The target was a type II toxin-antitoxin system VapC family toxin from Thermoprotei.

Target sequence: MKVIDASVLAAFIRKEPGWERLVVFVKLCTTIDLAVKEVLNTIWRDYSVRKTISIDQAVRLREILLSMIGINVLIEPEGKYISKGFEIALKTGTTVYDALYIALAAEKNLPLITLDEKQAKASEDVGVKAIIPSV

Starting nanobody sequence: DVQLVESGGGLVQPGGSLRLSCAASESITPADILAWYRQGPGEQRELVAVIITPPAALYADSVKGRFTISRDNAKNMVYLLMSNLRPEDTAVYYCNRDGDGPWGQGTQVTVSS

Computed backbone of the complex, before any changes:
């Protein structure tokens, strides 16, 4: 069991370069419900702003994401981690949004998997092991 | 460990179709992410398709629109339906769970006129 943030889940779903190596991290993982919103927003930007996918492709990516929820990706309510996340954000200088993933990992005593180097550093600064997958 | 045994390969003309099968030695769970890989002569093994929960699948760009991955959990089977085959699809095809070893013998697909 590992904690992932939205960077990992978005990269897998959107087939970013190296996505093939992320299967081991997304097959059985936990995250907060914020991750779902962040991934959906990234898909929305691909359609609405970047114009790199069609509406049908965007809908299919949403369906893939939702099919993983409750099976591969176990969702924790972000509200449980608000206070700890705020403390972590103050200590590390990250946003409260990013700190919520670190708070979950700290609370569960699990490593945090992220593709974001700043996120990984913040995690390590509060004693939470971080892993950046090779891509 | 789940052992996966590939079958259904063969010689086919360009534009043809084949259906590959993969039998699992143990039960496939809904959480298993299953995949087909291929390896051409002198090439590295590359991911072809990934099946999550049907119909949720991801495809390499080189095969999108031509290949369809599916799974039958009740039969412990994974399938790859290949259509409109091209010479560059010639490879040994492997099915696998999570891209993790051990790898089976694979099944040879040869696309040649």
């Amino acid at each position: 069991m590992k904690v992932i943030d939205a960077s990992v889940l978005a990269a897998f779903i959107r087939k970013e370069p190296g996505w093939e190596r992320l299967v081991v991290f997304v097959k059985l993982c936990t995250t907060i419900d914020l991750a779902v919103k962040e991934v959906l927003n990234t898909i929305w930007r691909d359609y609405s702003v970047r114009k790199t996918i069609s509406i049908d492709q965007a809908v299919r990516l949403r369906e893939i994401l939702l099919s993983m929820i409750g099976i591969n990706v176990l969702i924790e309510p972000e509200g449980k981690y608000i206070s700890k996340g705020f403390e972590i954000a103050l200590k590390t200088g990250t946003t409260v949004y990013d700190a919520l993933y670190i708070a979950l990992a700290a609370e569960k005593n699990l490593p945090l998997i992220t593709l974001d180097e700043k996120q990984a550093k913040a995690s390590e600064d509060v004693g939470v092991k971080a892993i950046i997958p090779s891509v | 460990d789940v052992q996966l045994v590939e079958s259904g390969g063969g010689l086919v003309q360009p534009g043809g179709s084949l259906r590959l099968s993969c039998a699992a030695s143990e039960s496939i769970t809904p959480a298993d992410i299953l995949a087909w890989y291929r390896q051409g002569p002198g090439e590295q093994r590359e991911l072809v398709a990934v099946i999550i929960t049907p119909p949720a699948a991801l495809y390499a760009d080189s095969v999108k629109g031509r290949f369809t991955i599916s799974r039958d959990n009740a039969k412990n089977m994974v399938y790859l339906l290949m259509s409109n085959l091209r010479p560059e699809d010639t490879a040994v095809y492997y099915c696998n769970r999570d891209g993790d070893g051990p790898w089976g013998q694979g099944t040879q697909v040869t696309v040649s006129s």

All structures and binding outcomes described here were computed predictions, not measurements.

## Mutant 1: A31L and D98Y

The binder's A31, in CDR1, made a backbone hydrogen bond to target N72, while D98, in CDR3, formed a salt bridge with target K27. With A31L and D98Y, predicted affinity fell sharply. No reliable bound arrangement emerged, so contacts could not explain the loss, although either larger side chain may have been hard to accommodate.

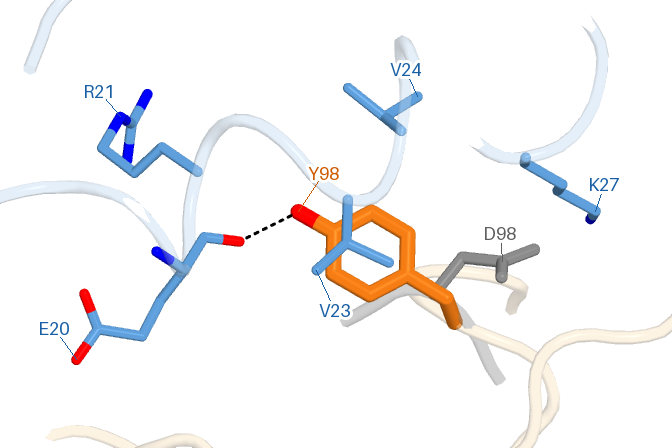
D98Y near target E20, V23, V24 and K27, with the old side chain gray, the new one orange and target residues blue. In every panel, a dashed line is a polar contact in that particular model; a bond that most other predictions lack is treated as absent in the text.

## Mutant 2: V50I and T53V

Both replacements lay in CDR2, where V50 rested on target W19 and T53 grazed target S67 and I71. The pair was predicted to be neutral and was not kept. I50 added target F12 and V23 to its contacts, and V53 settled against S67 and I71, but this extra packing brought no evident advantage.

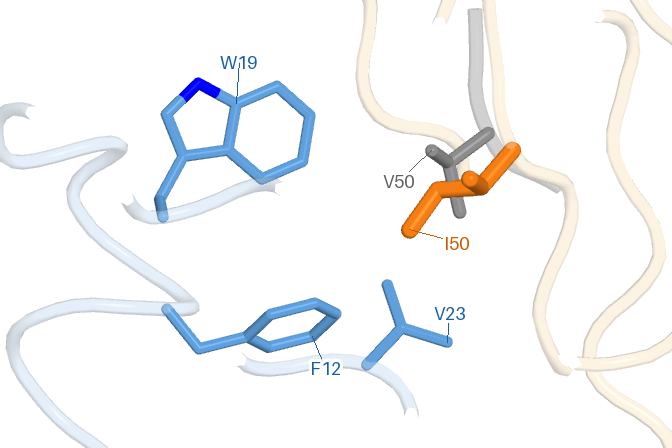
V50I beside target F12, W19 and V23.

## Mutant 3: I52T and L58F

In CDR2, I52 packed against target F12 and M68, and L58 against target F12, K15, W19 and I64. The mutant was predicted to bind worse. F58 retained the leucine's partners and binder T53 gained target I71, but T52 only brushed target M68 and N72. Threonine was probably too small and polar for this hydrophobic patch, though F58 may have contributed.

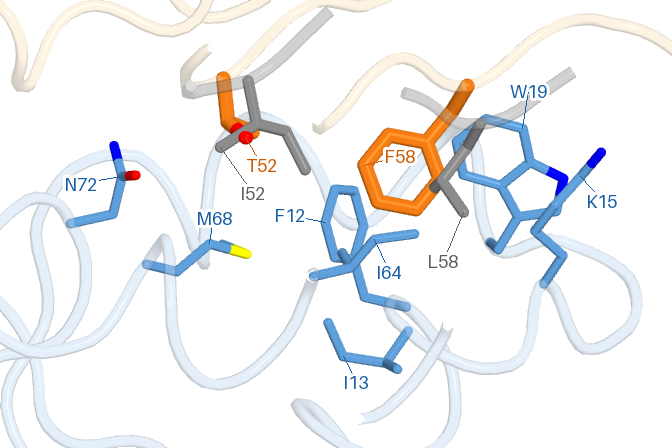
L58F and I52T among target F12, K15, W19, I64 and M68.

## Mutant 4: L58V and Y59L

This pair changed L58, which lay against target F12, K15, W19 and I64, and its CDR2 neighbor Y59, whose backbone hydrogen-bonded to K15. Predicted affinity decreased greatly, and the binder could not be placed with confidence. The shorter valine may have failed to reach the hydrophobic surface, but an effect of losing the tyrosine could not be excluded.

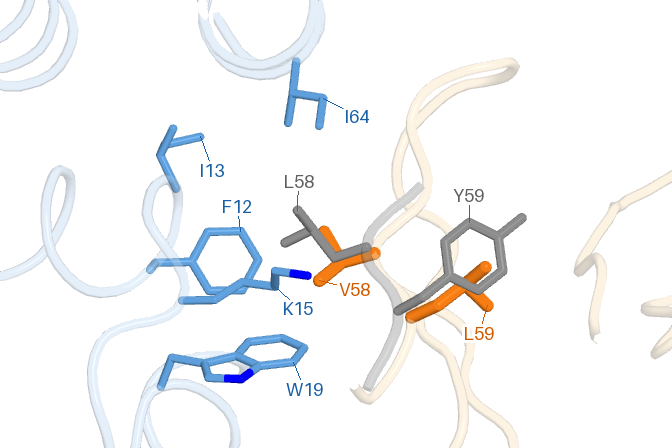
L58V and Y59L with target F12, K15, W19 and I64.

## Mutant 5: D98N and D100E

Of these CDR3 aspartates, D98 was salt-bridged to target K27 and D100 had no stable partner. Predicted affinity rose, and the mutant became the best design so far. N98 still lay against K27 without the salt bridge, and E100 lightly touched target V24. Binder framework residue Y37 gained a hydrogen bond to the backbone of target E20, while binder L58 left target K15. The longer glutamate may have positioned the loop's negative charge better, but the replacements were not tested separately.

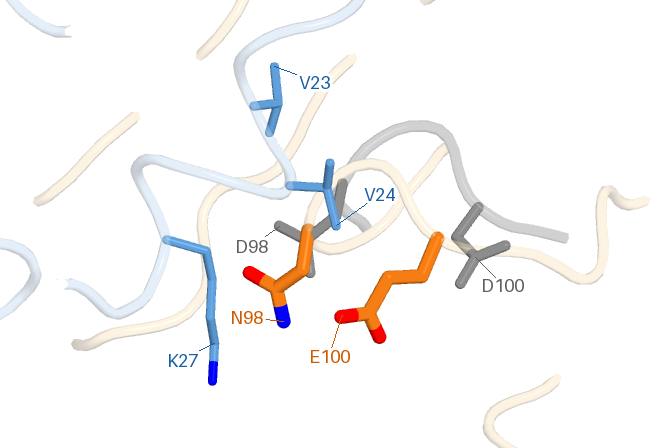
D98N and D100E near target V23, V24 and K27.

## Mutant 6: I33N and I52F

I33 in CDR1 contacted target V23, V26, K27 and N72, and I52 contacted target F12 and M68. Together, the replacements were predicted to be deleterious. N33 hydrogen-bonded to N72 and the backbone of V26, while F52 kept the isoleucine's partners and added N72. Binder E100 gained packing with target V24, but binder Y37 lost its hydrogen bond and binder L58 left target I64. The new polar bonds probably did not compensate for I33's lost hydrophobic packing.

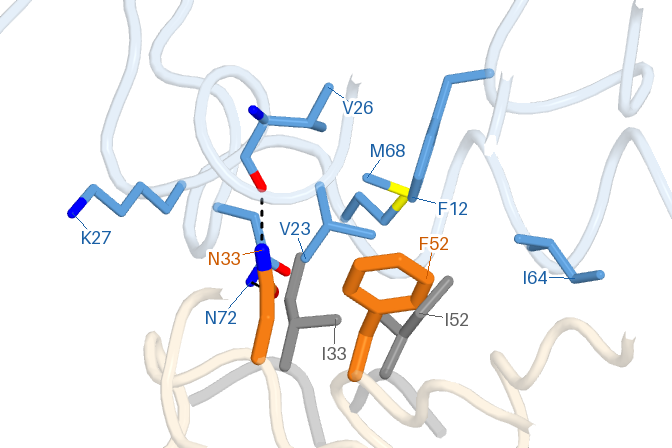
I33N and I52F with target F12, V23, V26, K27, M68 and N72.

## Mutant 7: I33V and E100D

Each replacement removed one carbon, from I33, which spanned target V23, V26, K27 and N72, and from E100, which skimmed target V24. Predicted affinity fell. V33 reached only V23 and K27, and binder Y37 lost its bond to target E20, although D100 formed a salt bridge with K27. Reduced packing at binder position 33 plausibly outweighed that charge pairing.

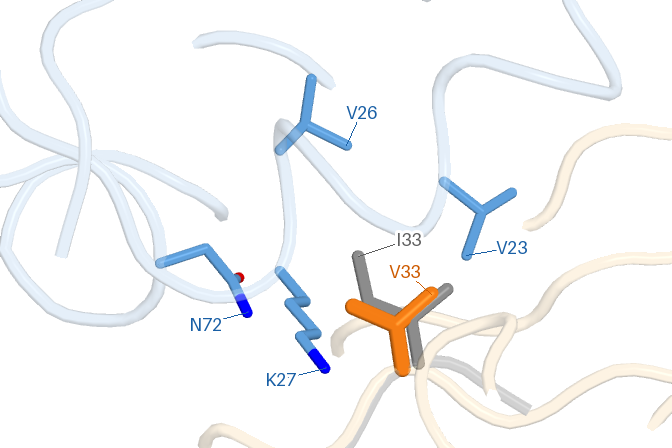
I33V against target V23, V26, K27 and N72.

## Mutant 8: T53H and G99M

Both original residues made only glancing contacts, T53 with target S67 and I71, and G99 in CDR3 with target V23 and V24. This mutant was predicted to bind worse than the best design so far. H53 packed against I71 and M99 against V23. However, binder I33 lost target N72, binder Y37 lost its hydrogen bond, and binder L58 exchanged target I64 for K15. The added bulk may have shifted the binder away from established contacts.

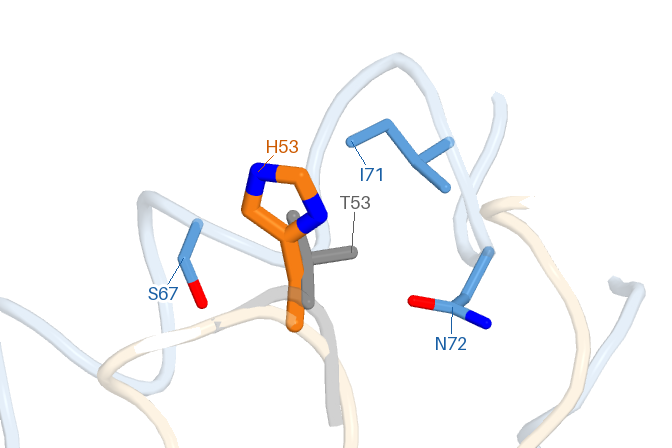
T53H beside target S67, I71 and N72.

## Mutant 9: I52L and N98D

Before these replacements, I52 sat on target F12 and M68, and N98 on target K27. Predicted affinity was essentially unchanged, and neither was carried forward. L52 kept only M68, while D98 restored the salt bridge. Binder L58 and E100 gained packing with target K15 and V24, respectively, and binder Y37 lost its hydrogen bond. These gains and losses may have offset one another.

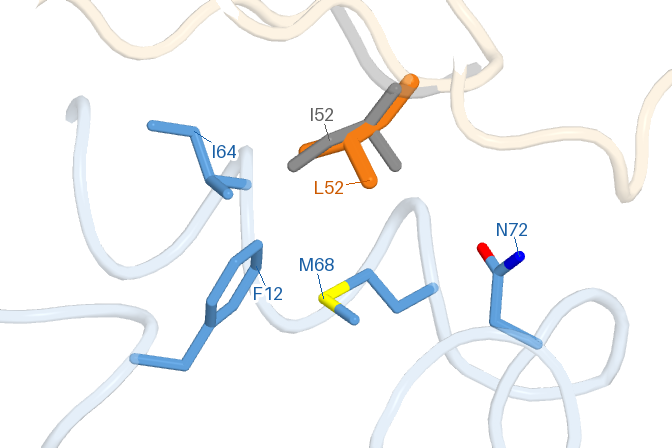
I52L near target F12, I64, M68 and N72.

## Mutant 10: Y59G and N98Q

Y59 held target K15 through a backbone hydrogen bond, and N98 leaned on target K27. Replacing them decreased predicted affinity. The binder adopted a different pose, in which G59 had no stable contact and Q98 touched K15 and hydrogen-bonded to the backbones of target F12 and I13. Glycine may have loosened CDR2, or the longer amide may have favored another site.

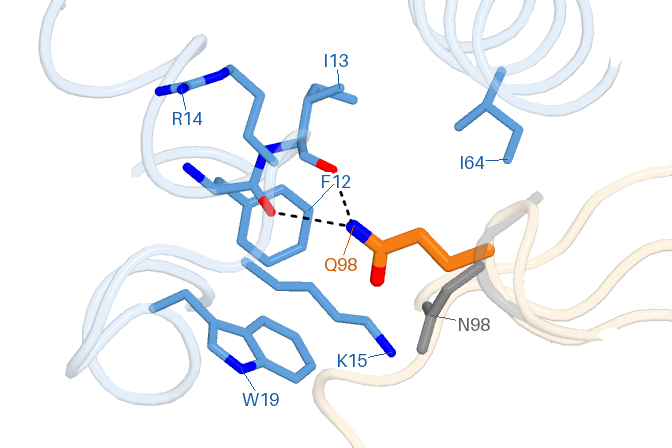
N98Q with target F12, I13 and K15, with the old binder superimposed on the new pose.

## Mutant 11: P30I and L34M

In CDR1, P30 just reached target I71, and L34 had no consistent target contact. The pair was predicted to be beneficial and joined D98N and D100E in the best design so far. I30 and M34 engaged the target no more than their predecessors had. Elsewhere, binder E100 packed against target V24 and binder V50 left target W19. The contacts did not explain the gain, which may have come from a change in how CDR1 was supported.

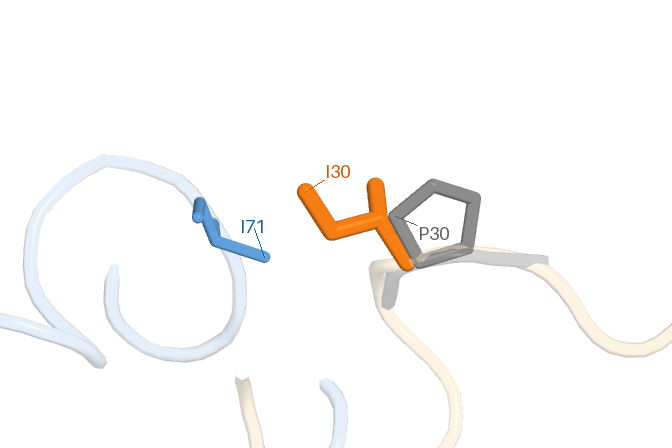
P30I next to target I71.

## Mutant 12: A31S and I52F

A31 made its backbone hydrogen bond to target N72, and I52 covered target F12 and M68. Predicted affinity held about level, so the best design so far stood. S31 preserved the bond, F52 added target I64, and binder V50 regained target W19. A small polar residue at 31 and an aromatic ring at 52 thus appeared tolerated together.

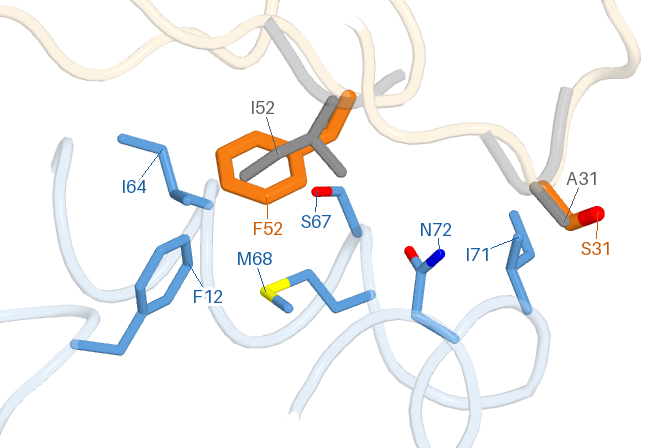
I52F and A31S with target F12, I64, M68 and N72.

## Mutant 13: I52F and A56L

These replacements enlarged two CDR2 residues: I52, on target F12 and M68, and A56, on target I64. Predicted affinity increased, and both were carried forward. F52 again added I64, L56 touched target E63 as well as I64, and binder V50 recovered target W19. The larger side chains probably enclosed I64 more fully. Comparison with mutant 12 pointed toward A56L, but that mutant also carried A31S, so the credit could not be cleanly assigned.

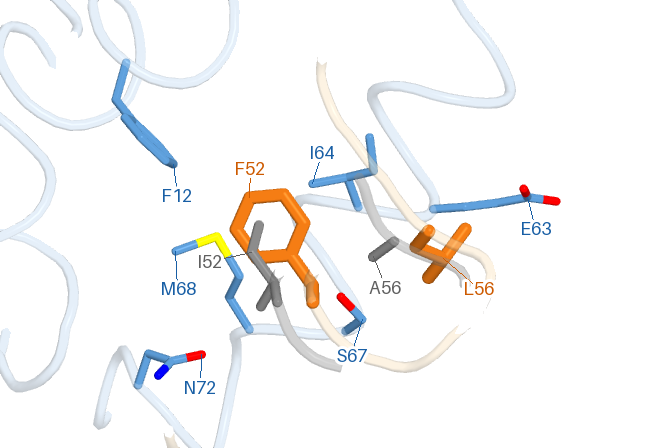
I52F and A56L around target F12, E63, I64 and M68.

## Mutant 14: A31L and L56I

A31 was bonded through its backbone to target N72, and L56 lay on target E63 and I64. The mutant was predicted to bind far worse. L31 kept the bond and added target I71, while I56 traded E63 for target S67. These modest contact changes did not account for so large a loss. A31L had also been present in mutant 1, suggesting a cost for bulk there, though isoleucine's branching at 56 might also have mattered.

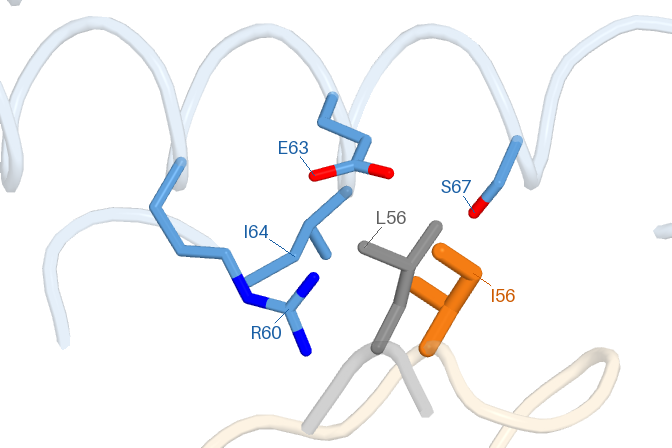
L56I beside target R60, E63, I64 and S67.

## Mutant 15: N98I and E100D

In the best design so far, N98 packed against target K27, while E100 contacted target V24 and by now formed a salt bridge with K27. Predicted affinity fell steeply with the replacements, and no dependable complex was obtained. Losing a short polar side chain at 98, shortening the acid at 100, or both may have disrupted the fit of CDR3 around the lysine.

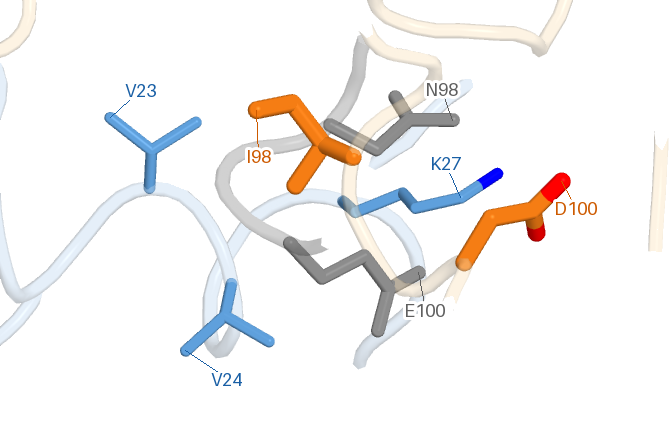
N98I and E100D near target V23, V24 and K27.

## Mutant 16: V50I and L58V

V50 touched target W19, and L58 bridged target F12, W19 and I64. The combination was predicted to be strongly deleterious. I50 stayed on W19, but V58 contacted only target K15. Binder I33 lost target V26, binder L56 lost I64, and binder Y37 lost its hydrogen bond. New contacts from binder I30 to target I71 and from the backbone of binder A57 to target R60 did not compensate. Since V50I had been tolerated in mutant 2, the shortened side chain at 58 was the likelier cause.

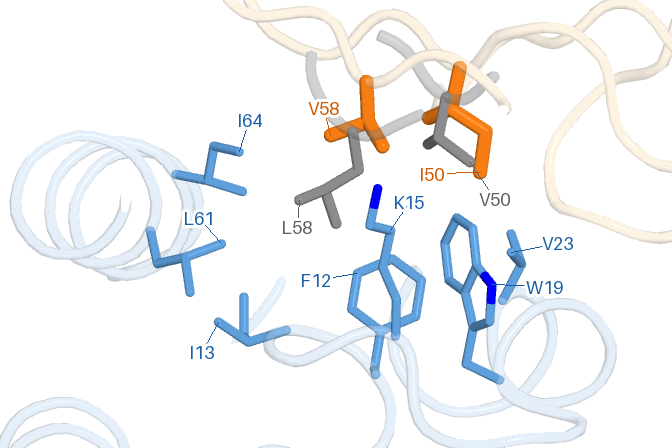
L58V and V50I among target F12, K15, W19, V23 and I64.

## Mutant 17: A31Y and I33A

Within CDR1, A31 hydrogen-bonded to target N72 through its backbone, and I33 packed across target V23, V26, K27 and N72. A large decrease in predicted affinity followed their replacement. The binding mode was left uncertain, so crowding by tyrosine and loss of the isoleucine's packing remained only plausible explanations.

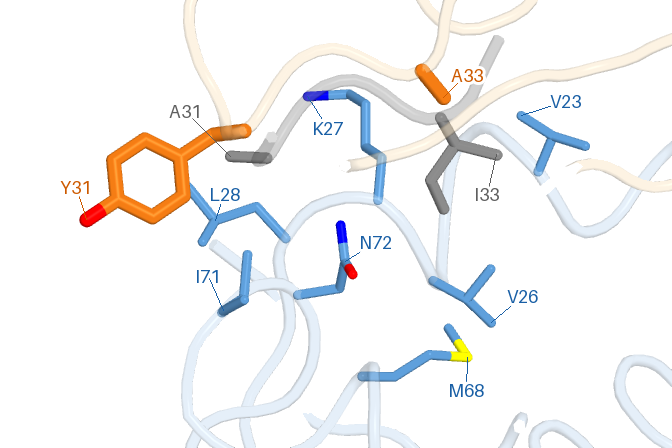
I33A and A31Y with target V23, V26, K27, I71 and N72.

## Mutant 18: L58M and G99W

L58 rested on target F12, W19 and I64, while G99 grazed target V23 and V24. This mutant was predicted to bind much worse. M58 exchanged F12 for target K15, W99 packed against V23, and binder I30 settled onto target I71. Binder I33 lost target V26, binder E100 lost V24, and binder Y37 lost its hydrogen bond. As in mutant 8, bulk at 99 may have displaced nearby contacts, though methionine at 58 could have shared responsibility.

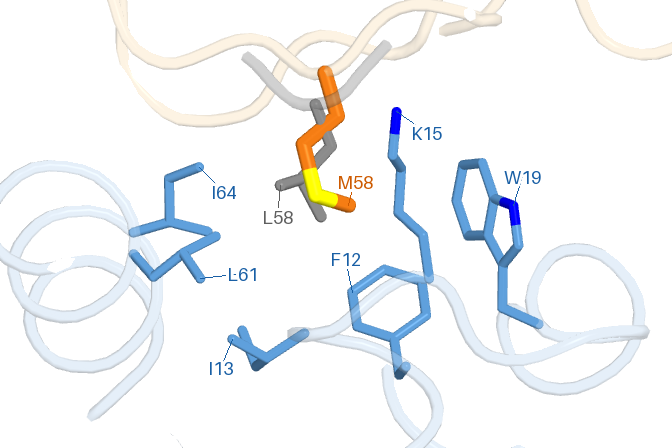
L58M against target F12, K15, W19 and I64.

## The final design

Mutant 13 was the best overall, carrying P30I, L34M, I52F, A56L, D98N and D100E. It was predicted to bind far better than the starting nanobody, with a confidently modeled interface.

Final sequence: DVQLVESGGGLVQPGGSLRLSCAASESITIADIMAWYRQGPGEQRELVAVIFTPPLALYADSVKGRFTISRDNAKNMVYLLMSNLRPEDTAVYYCNRNGEGPWGQGTQVTVSS

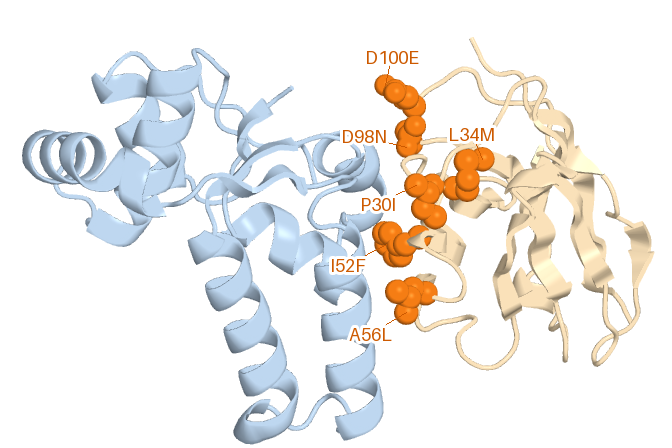
The final complex, with the target pale blue, the binder pale orange and side chains that differ from the start as orange spheres.

## What the predictions favored

The predictions favored hydrophobic coverage of target F12, W19, I64 and M68 by CDR2, with phenylalanine at binder position 52 and leucines at 56 and 58. Binder L47 and V50 completed the packing on W19. In CDR1, they favored isoleucine at 33, spanning target V23, V26, K27 and N72, and a small residue at 31, whose backbone bonded to N72. Binder I30 and M34 were favored as a pair despite making little direct contact.

Around target K27, the preferred CDR3 had a short polar residue at 98, glycine at 99 and glutamate at 100. The final model also linked binder Y37 to the backbone of target E20, and held target K15 through the backbone of binder Y59 and a salt bridge from binder D61, despite the like charge of binder K64 nearby.

The predictions argued against bulk at binder positions 31 and 99, smaller or polar residues at 33, threonine at 52, valine at 58, and longer or hydrophobic residues at 98. Because every mutant carried two replacements, these preferences were inferences. Added contacts alone were a poor guide, as predicted affinity often fell when they came at the expense of existing hydrophobic packing.